Engineer: The target is a DUF3081 domain-containing protein from Pseudomonadota: MKCLHIDVLKMYLTKFEHKLDHKPNGQSMYTFYDGLVLNVYETGSIVFQGTAAHGDLAKQIQALIEQINAQVPA

The starting design is a 71-residue minibinder: SSIRNRTIRVLRELRGRFSPDDESVVEQLLYELENMSPDRSQVIDFLNNLIMNSSDPEVIRRLRRLIRELQ

In silico complex, binder last:
């Protein structure tokens, strides 16, 4: 999945309890309370990982990314 | 498109060699390759994510080969 404004996404992610790790490949790895792992790449690639990858929080984040992308100026 | 089809084949052949946490990543990438048009950087990011979490040398070797072809 791709996010066109990862800075905006990262701002919203601060609203959820999480652990944040910066990885050698340059991605930011978010670990959330339900076990969702979200890898945010500087390219805009978003990788959903973990047993909670199809849970309620993951679905909320997917909807958020779609809203962020819909607001991108041409 | 031959690199897309090869990527799909390799991921299918490696099913069961990933951790349970990584299986959702593999299935998401397969879905996107089959039903969407992910760009090369998205595919590479997914493959690097799988390599980072793998301890299986054969998985690492095959995924690194795909990345070289995508670059």
């Amino acid at each position: 999945m791709k996010c066109l404004h990862i800075d905006v996404l990262k701002m919203y992610l601060t609203k959820f309890e999480h652990k944040l790790d910066h990885k050698p490949n340059g991605q930011s790895m978010y670990t959330f309370y339900d076990g969702l792992v979200l890898n945010v790449y500087e390219t805009g690639s978003i990788v959903f990982q973990g047993t909670a990858a199809h849970g309620d929080l993951a679905k909320q984040i997917q909807a958020l990314i779609e809203q962020i992308n819909a607001q991108v100026p041409a | 498109s031959s690199i897309r089809n090869r990527t799909i084949r390799v991921l299918r052949e490696l099913r069961g060699r990933f951790s349970p946490d990584d299986e959702s990543v593999v299935e998401q990438l397969l879905y996107e390759l089959e039903n969407m048009s992910p760009d090369r950087s998205q595919v590479i990011d997914f493959l690097n994510n799988l390599i980072m979490n793998s301890s299986d040398p054969e998985v690492i070797r095959r995924l690194r080969r795909l990345i070289r072809e995508l670059q």

Where does it sit?

Analyst: Its second and third helices lie against the target's strands, around Tyr41, Ser45, Val47 and Gln49, and reach the target's Met1, Lys2 and Gly50 in loops. Every structure here is computed, and each effect comes from a prediction of interface quality, with nothing measured.

Engineer: Call the best design so far the baseline. Could the binder substitutions Gln42Thr and Met52Gln, in helix 3, weaken the interaction?

Analyst: Unlikely; they are predicted to strengthen it greatly, and this mutant becomes the baseline. Gln42 only rests against target Lys2, whereas Thr42 hydrogen-bonds to target Lys2 and Ser45. Binder Ser41 also gains a bond to that lysine, while position 52 stays peripheral. The polar network may explain the gain, though neither substitution is isolated.

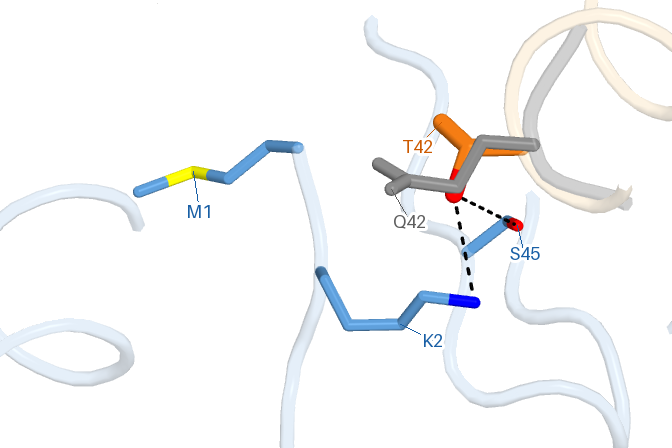
Gln42Thr near target Met1, Lys2 and Ser45, with the old side chain gray, the new one orange and target residues blue. Throughout, dashed lines are the polar contacts of just the one model drawn; some don't hold up in repeat predictions, and the text doesn't count them.

Engineer: With Phe46Tyr and Ile51Leu, also in helix 3, does the binder become less sticky?

Analyst: Yes, less sticky in the prediction, so the baseline stays. Tyr46 keeps the phenylalanine's packing on target Val47 and adds a hydrogen bond to the target's Met1 backbone. Position 51 makes no lasting contact either way. Binder Gln28, however, loses its bonds to the backbone of target Ile46 and Phe48, which may offset the addition.

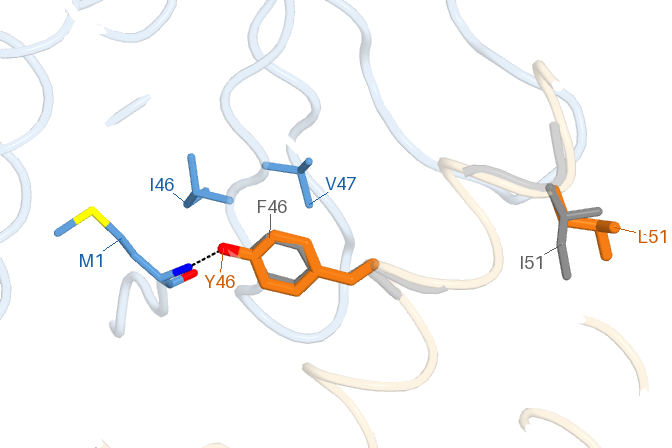
Phe46Tyr and Ile51Leu with target Met1, Ile46 and Val47.

Engineer: Where does Glu27Trp with Glu32Leu, in helix 2, stand against the baseline?

Analyst: Far behind in predicted binding. Position 27 stays off the target. Leu32 still touches target Met1 but cannot hydrogen-bond to its backbone as Glu32 does. Binder Ser24 switches from target Gly50 to His54, and binder Asp21 and Gln28 lose backbone partners, suggesting that the helix shifts.

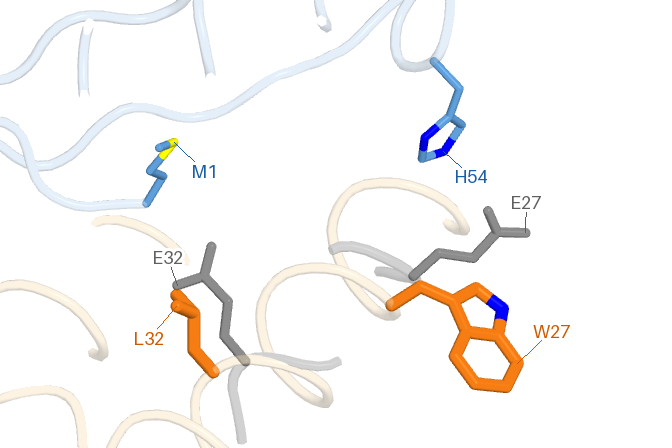
Glu32Leu and Glu27Trp with target Met1 and His54.

Engineer: Could Val25Ala with Asp45Gln weaken the interaction?

Analyst: Yes, it likely weakens it greatly. The mutant has no reliable placement, so I can only reason from the baseline. There, Val25 packs against target Val47 and Gln49, and Asp45 hydrogen-bonds to target Thr43 and Ser45. Alanine may be too small, and glutamine may overshoot those hydroxyls.

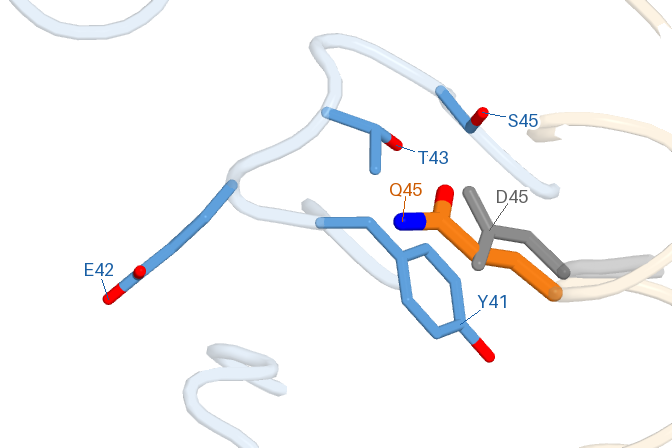
Asp45Gln laid onto the baseline pose, with target Tyr41, Glu42, Thr43 and Ser45.

Engineer: Is the binder less sticky with Ser24Ala and Phe46Tyr?

Analyst: Yes, predicted to be much less so, and its position is uncertain. Alanine lacks the hydroxyl that Ser24, in helix 2, offers the target's Gly50 backbone. That may matter, but the tyrosine's share, over target Val47, cannot be separated.

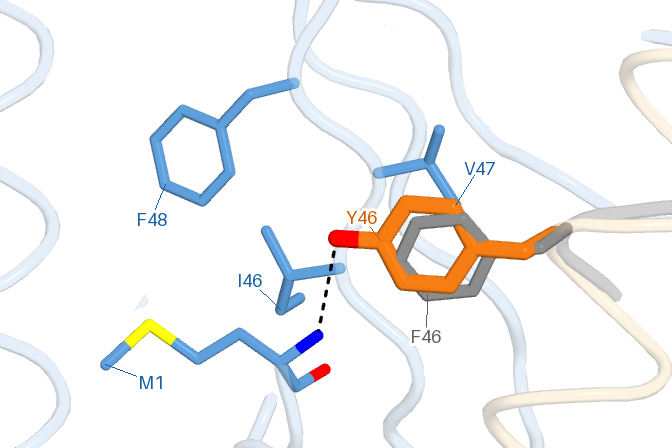
Phe46Tyr with target Met1, Ile46, Val47 and Phe48.

Engineer: How does Ser24Trp with Asp45Gly compare?

Analyst: It is predicted far behind, without a convincing fit. Tryptophan puts a bulky ring where serine bonds to target Gly50. Glycine removes the side chain that lies against target Tyr41, and tends to loosen helices too.

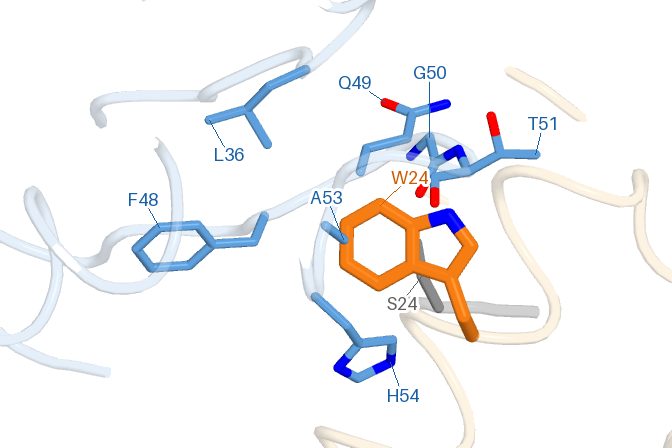
Ser24Trp laid onto the baseline pose, near target Phe48, Gln49, Gly50 and His54.

Engineer: Could Ser41Gln, Asp45Gly and Phe46Tyr together weaken binding?

Analyst: Yes, probably by a lot, and no clear arrangement emerges. Ser41 bonds to target Lys2 and nestles against target Thr43, where glutamine may be too long. Asp45's carboxylate is gone again, so helix 3 may lose several polar anchors.

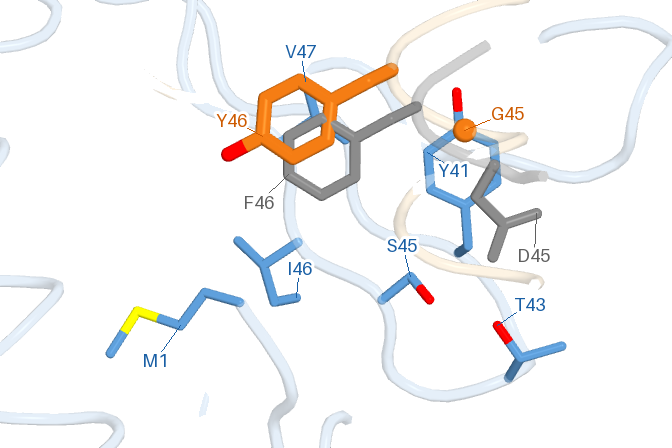
Asp45Gly and Phe46Tyr with target Tyr41, Thr43, Ser45 and Val47.

Engineer: Do Asp21Glu, Glu32Tyr and Asp45Gly make it less sticky?

Analyst: Yes, far less by prediction, with the docking unresolved. Asp21 meets target Gly50 partly through its backbone, which glutamate could preserve. Losing the carboxylates that bond to target Met1, Thr43 and Ser45 seems more disruptive.

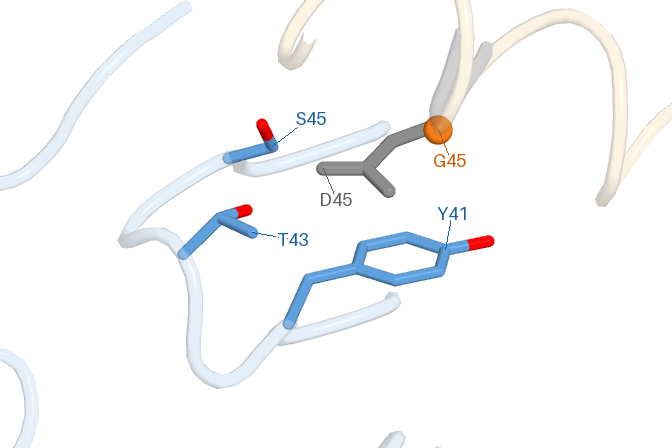
Asp45Gly laid onto the baseline pose, with target Tyr41, Thr43 and Ser45.

Engineer: Where does Gln28Arg with Ser41Leu stand?

Analyst: Far behind, as modelled, and not dependably placed. The amide of Gln28, in helix 2, can donate and accept hydrogen bonds along the backbone of target Ile46 and Phe48; arginine only donates. Leucine cannot replace serine's bond to target Lys2.

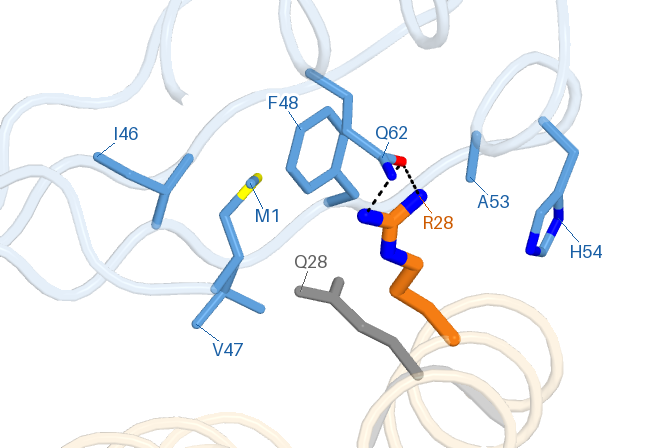
Gln28Arg near target Ile46, Val47 and Phe48.

Engineer: Could Val25Ser, Gln28Val and Gln52Thr weaken the interaction?

Analyst: Yes, a large loss is expected, and the complex is poorly defined. Serine puts a hydroxyl against greasy target Val47, while valine's side chain cannot bond to the target's backbone. Gln52 only grazes target Asn25 and Gln27, so it may matter less.

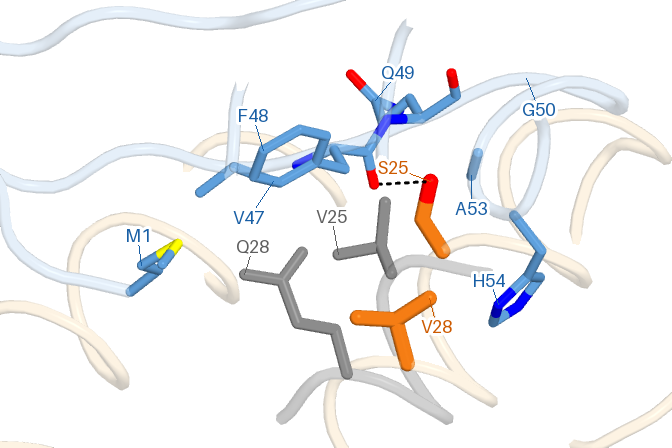
Gln28Val and Val25Ser near target Val47, Phe48 and Gln49.

Engineer: With Asp21Gln, Asp45Phe and Asn49Gly, is it less sticky?

Analyst: Yes, much less in the prediction, which finds no firm placement. Beyond the change beside target Gly50, phenylalanine cannot pair with the hydroxyls of target Thr43 and Ser45, and glycine gives up the bond from Asn49, in helix 3, to target Tyr41.

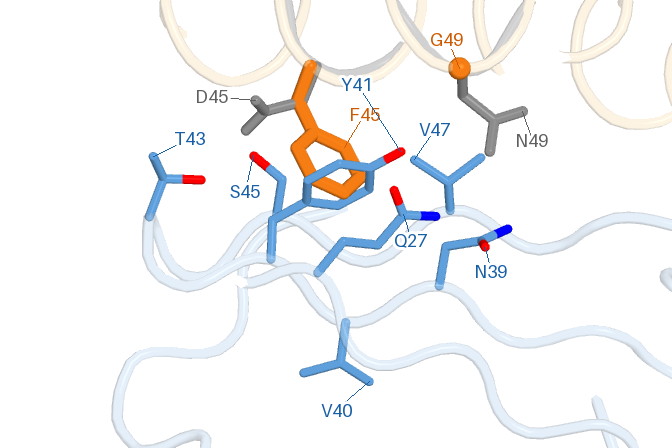
Asp45Phe and Asn49Gly laid onto the baseline pose, near target Tyr41, Thr43, Ser45 and Val47.

Engineer: Where does Asp22Glu with Val25Asp fall?

Analyst: Far behind in computed binding, with an uncertain orientation. Lengthening Asp22, in helix 2, could disturb its bond to target Gln49, and burying a charge against target Val47 is probably costly.

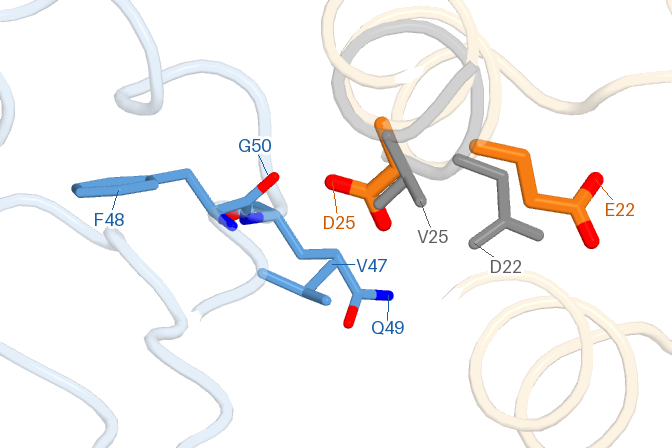
Val25Asp and Asp22Glu laid onto the baseline pose, with target Val47, Phe48, Gln49 and Gly50.

Engineer: Could Asp21Tyr with Asn49Phe weaken things?

Analyst: Yes, likely severely, and no trustworthy complex appears. Large rings replace small residues beside target Gly50 and Tyr41. Crowding is a plausible cause.

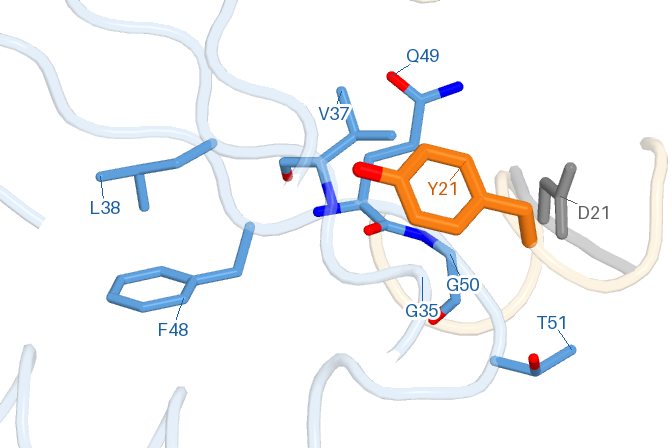
Asp21Tyr laid onto the baseline pose, near target Phe48, Gln49, Gly50 and Thr51.

Engineer: Is it less sticky with Glu32Asp and Thr42Ala?

Analyst: Yes, predicted to be far less, with its seating in doubt. Aspartate keeps the charge but may fall short of target Met1. Alanine lacks the hydroxyl that bonds to target Lys2 and Ser45.

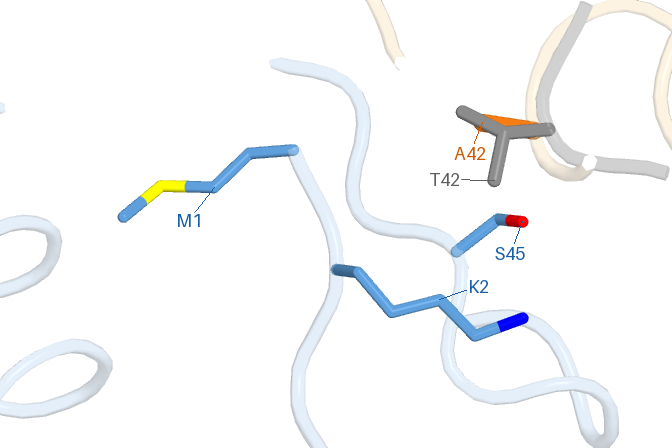
Thr42Ala with target Met1, Lys2 and Ser45.

Engineer: And where does Phe46Lys with Asn49Asp stand?

Analyst: Far behind by prediction, and the binder does not settle. The baseline residues contact target Val47 and Tyr41 respectively, so both substitutions bring charge to a largely nonpolar patch, which probably disfavors burial.

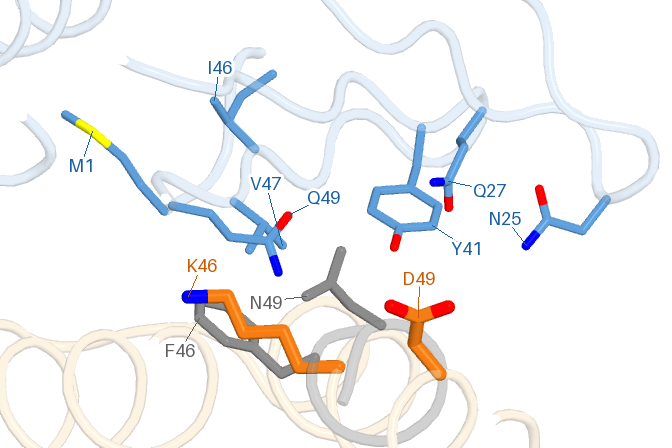
Asn49Asp and Phe46Lys near target Tyr41, Ile46 and Val47.

Engineer: Could Asp21Arg, Val43Ile and Gln52Met weaken the interaction?

Analyst: Yes, they likely weaken it, so the baseline holds. Arg21 leans on target Gln49 in place of aspartate's contacts with target Gly50. Position 43 stays clear of the target, and the restored Met52 merely brushes target Gln27. The contacts don't single out a cause.

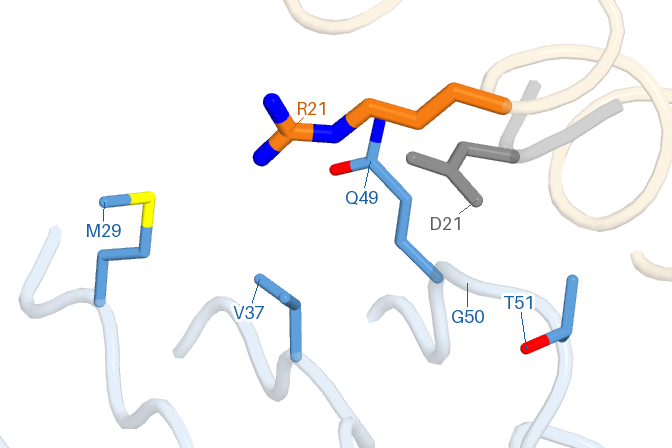
Asp21Arg near target Gln49, Gly50 and Thr51.

Engineer: With Gly16Asp, Asn48Asp and Asn49Val, does it become less sticky?

Analyst: No, it is predicted to be stickier, and this is the new baseline. Position 16, in helix 1, remains off the target. Position 48, previously unengaged, now hydrogen-bonds to target Asn25 and Tyr41. Val49 trades asparagine's bond for packing on target Asn39, Tyr41 and Val47, and binder Gln52 bonds to target Gln27. These gains along helix 3 apparently outweigh the contacts binder Asp21 and Asp22 lose.

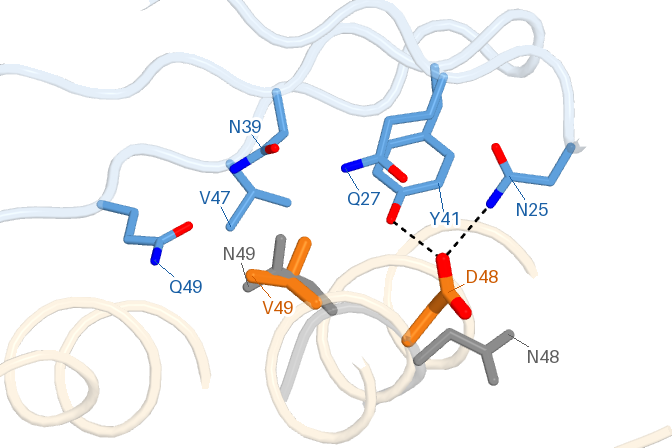
Asn49Val and Asn48Asp near target Asn25, Asn39, Tyr41 and Val47.

Engineer: Where does Asp22Gln with Phe46Tyr stand against that baseline?

Analyst: Ahead in predicted binding, so both carry forward. Neither residue at 22 engages the target here. Tyr46 again stays on target Val47 and bonds to the target's Met1 backbone, while binder Gln28 loses its bond to target Phe48. The earlier Tyr46 mutants do worse, so its value may depend on the accompanying substitutions.

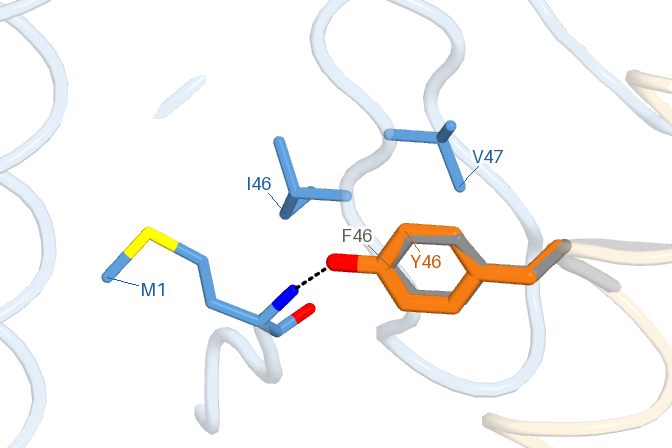
Phe46Tyr with target Met1, Ile46 and Val47.

Engineer: Could Asn5Glu with Pro20Asp weaken binding?

Analyst: Unlikely; it should stay similar, and the baseline is kept. These positions, in helices 1 and 2, make no persistent target contact before or after.

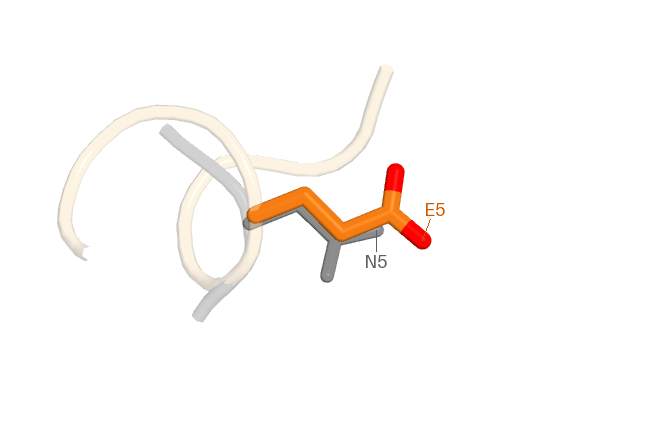
Asn5Glu, with no target residue close enough to draw.

Engineer: Which design is best overall?

Analyst: The one carrying Gly16Asp, Asp22Gln, Gln42Thr, Phe46Tyr, Asn48Asp, Asn49Val and Met52Gln. It has a confidently modelled interface and is predicted to bind far better than the start: SSIRNRTIRVLRELRDRFSPDQESVVEQLLYELENMSPDRSTVIDYLDVLIQNSSDPEVIRRLRRLIRELQ

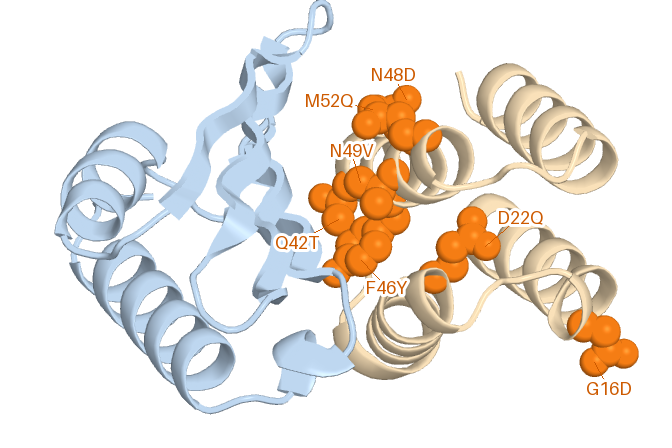
The whole final complex, target pale blue and binder pale orange, with side chains that differ from the start as orange spheres.

Engineer: What does this target want from a binder?

Analyst: The predictions favor a small nonpolar core ringed by hydrogen bonds. Binder Val25, Val49 and an aromatic ring at 46 cover target Val47. Around target Lys2, they favor binder Asp39 for a salt bridge and short hydroxyl side chains at 41 and 42. Binder Asp45 pairs with target Thr43 and Ser45, and Asp48 with target Asn25 and Tyr41. Binder Ser24 and Glu32 reach the target's backbone, while Gln52 and Asn53 meet its glutamines.

The predictions disfavor charge against target Val47, bulky rings at binder 21, 24 or 49, and replacing binder Val25, Gln28, Glu32 or Asp45. Every mutant combines substitutions, so each single-position preference remains an inference.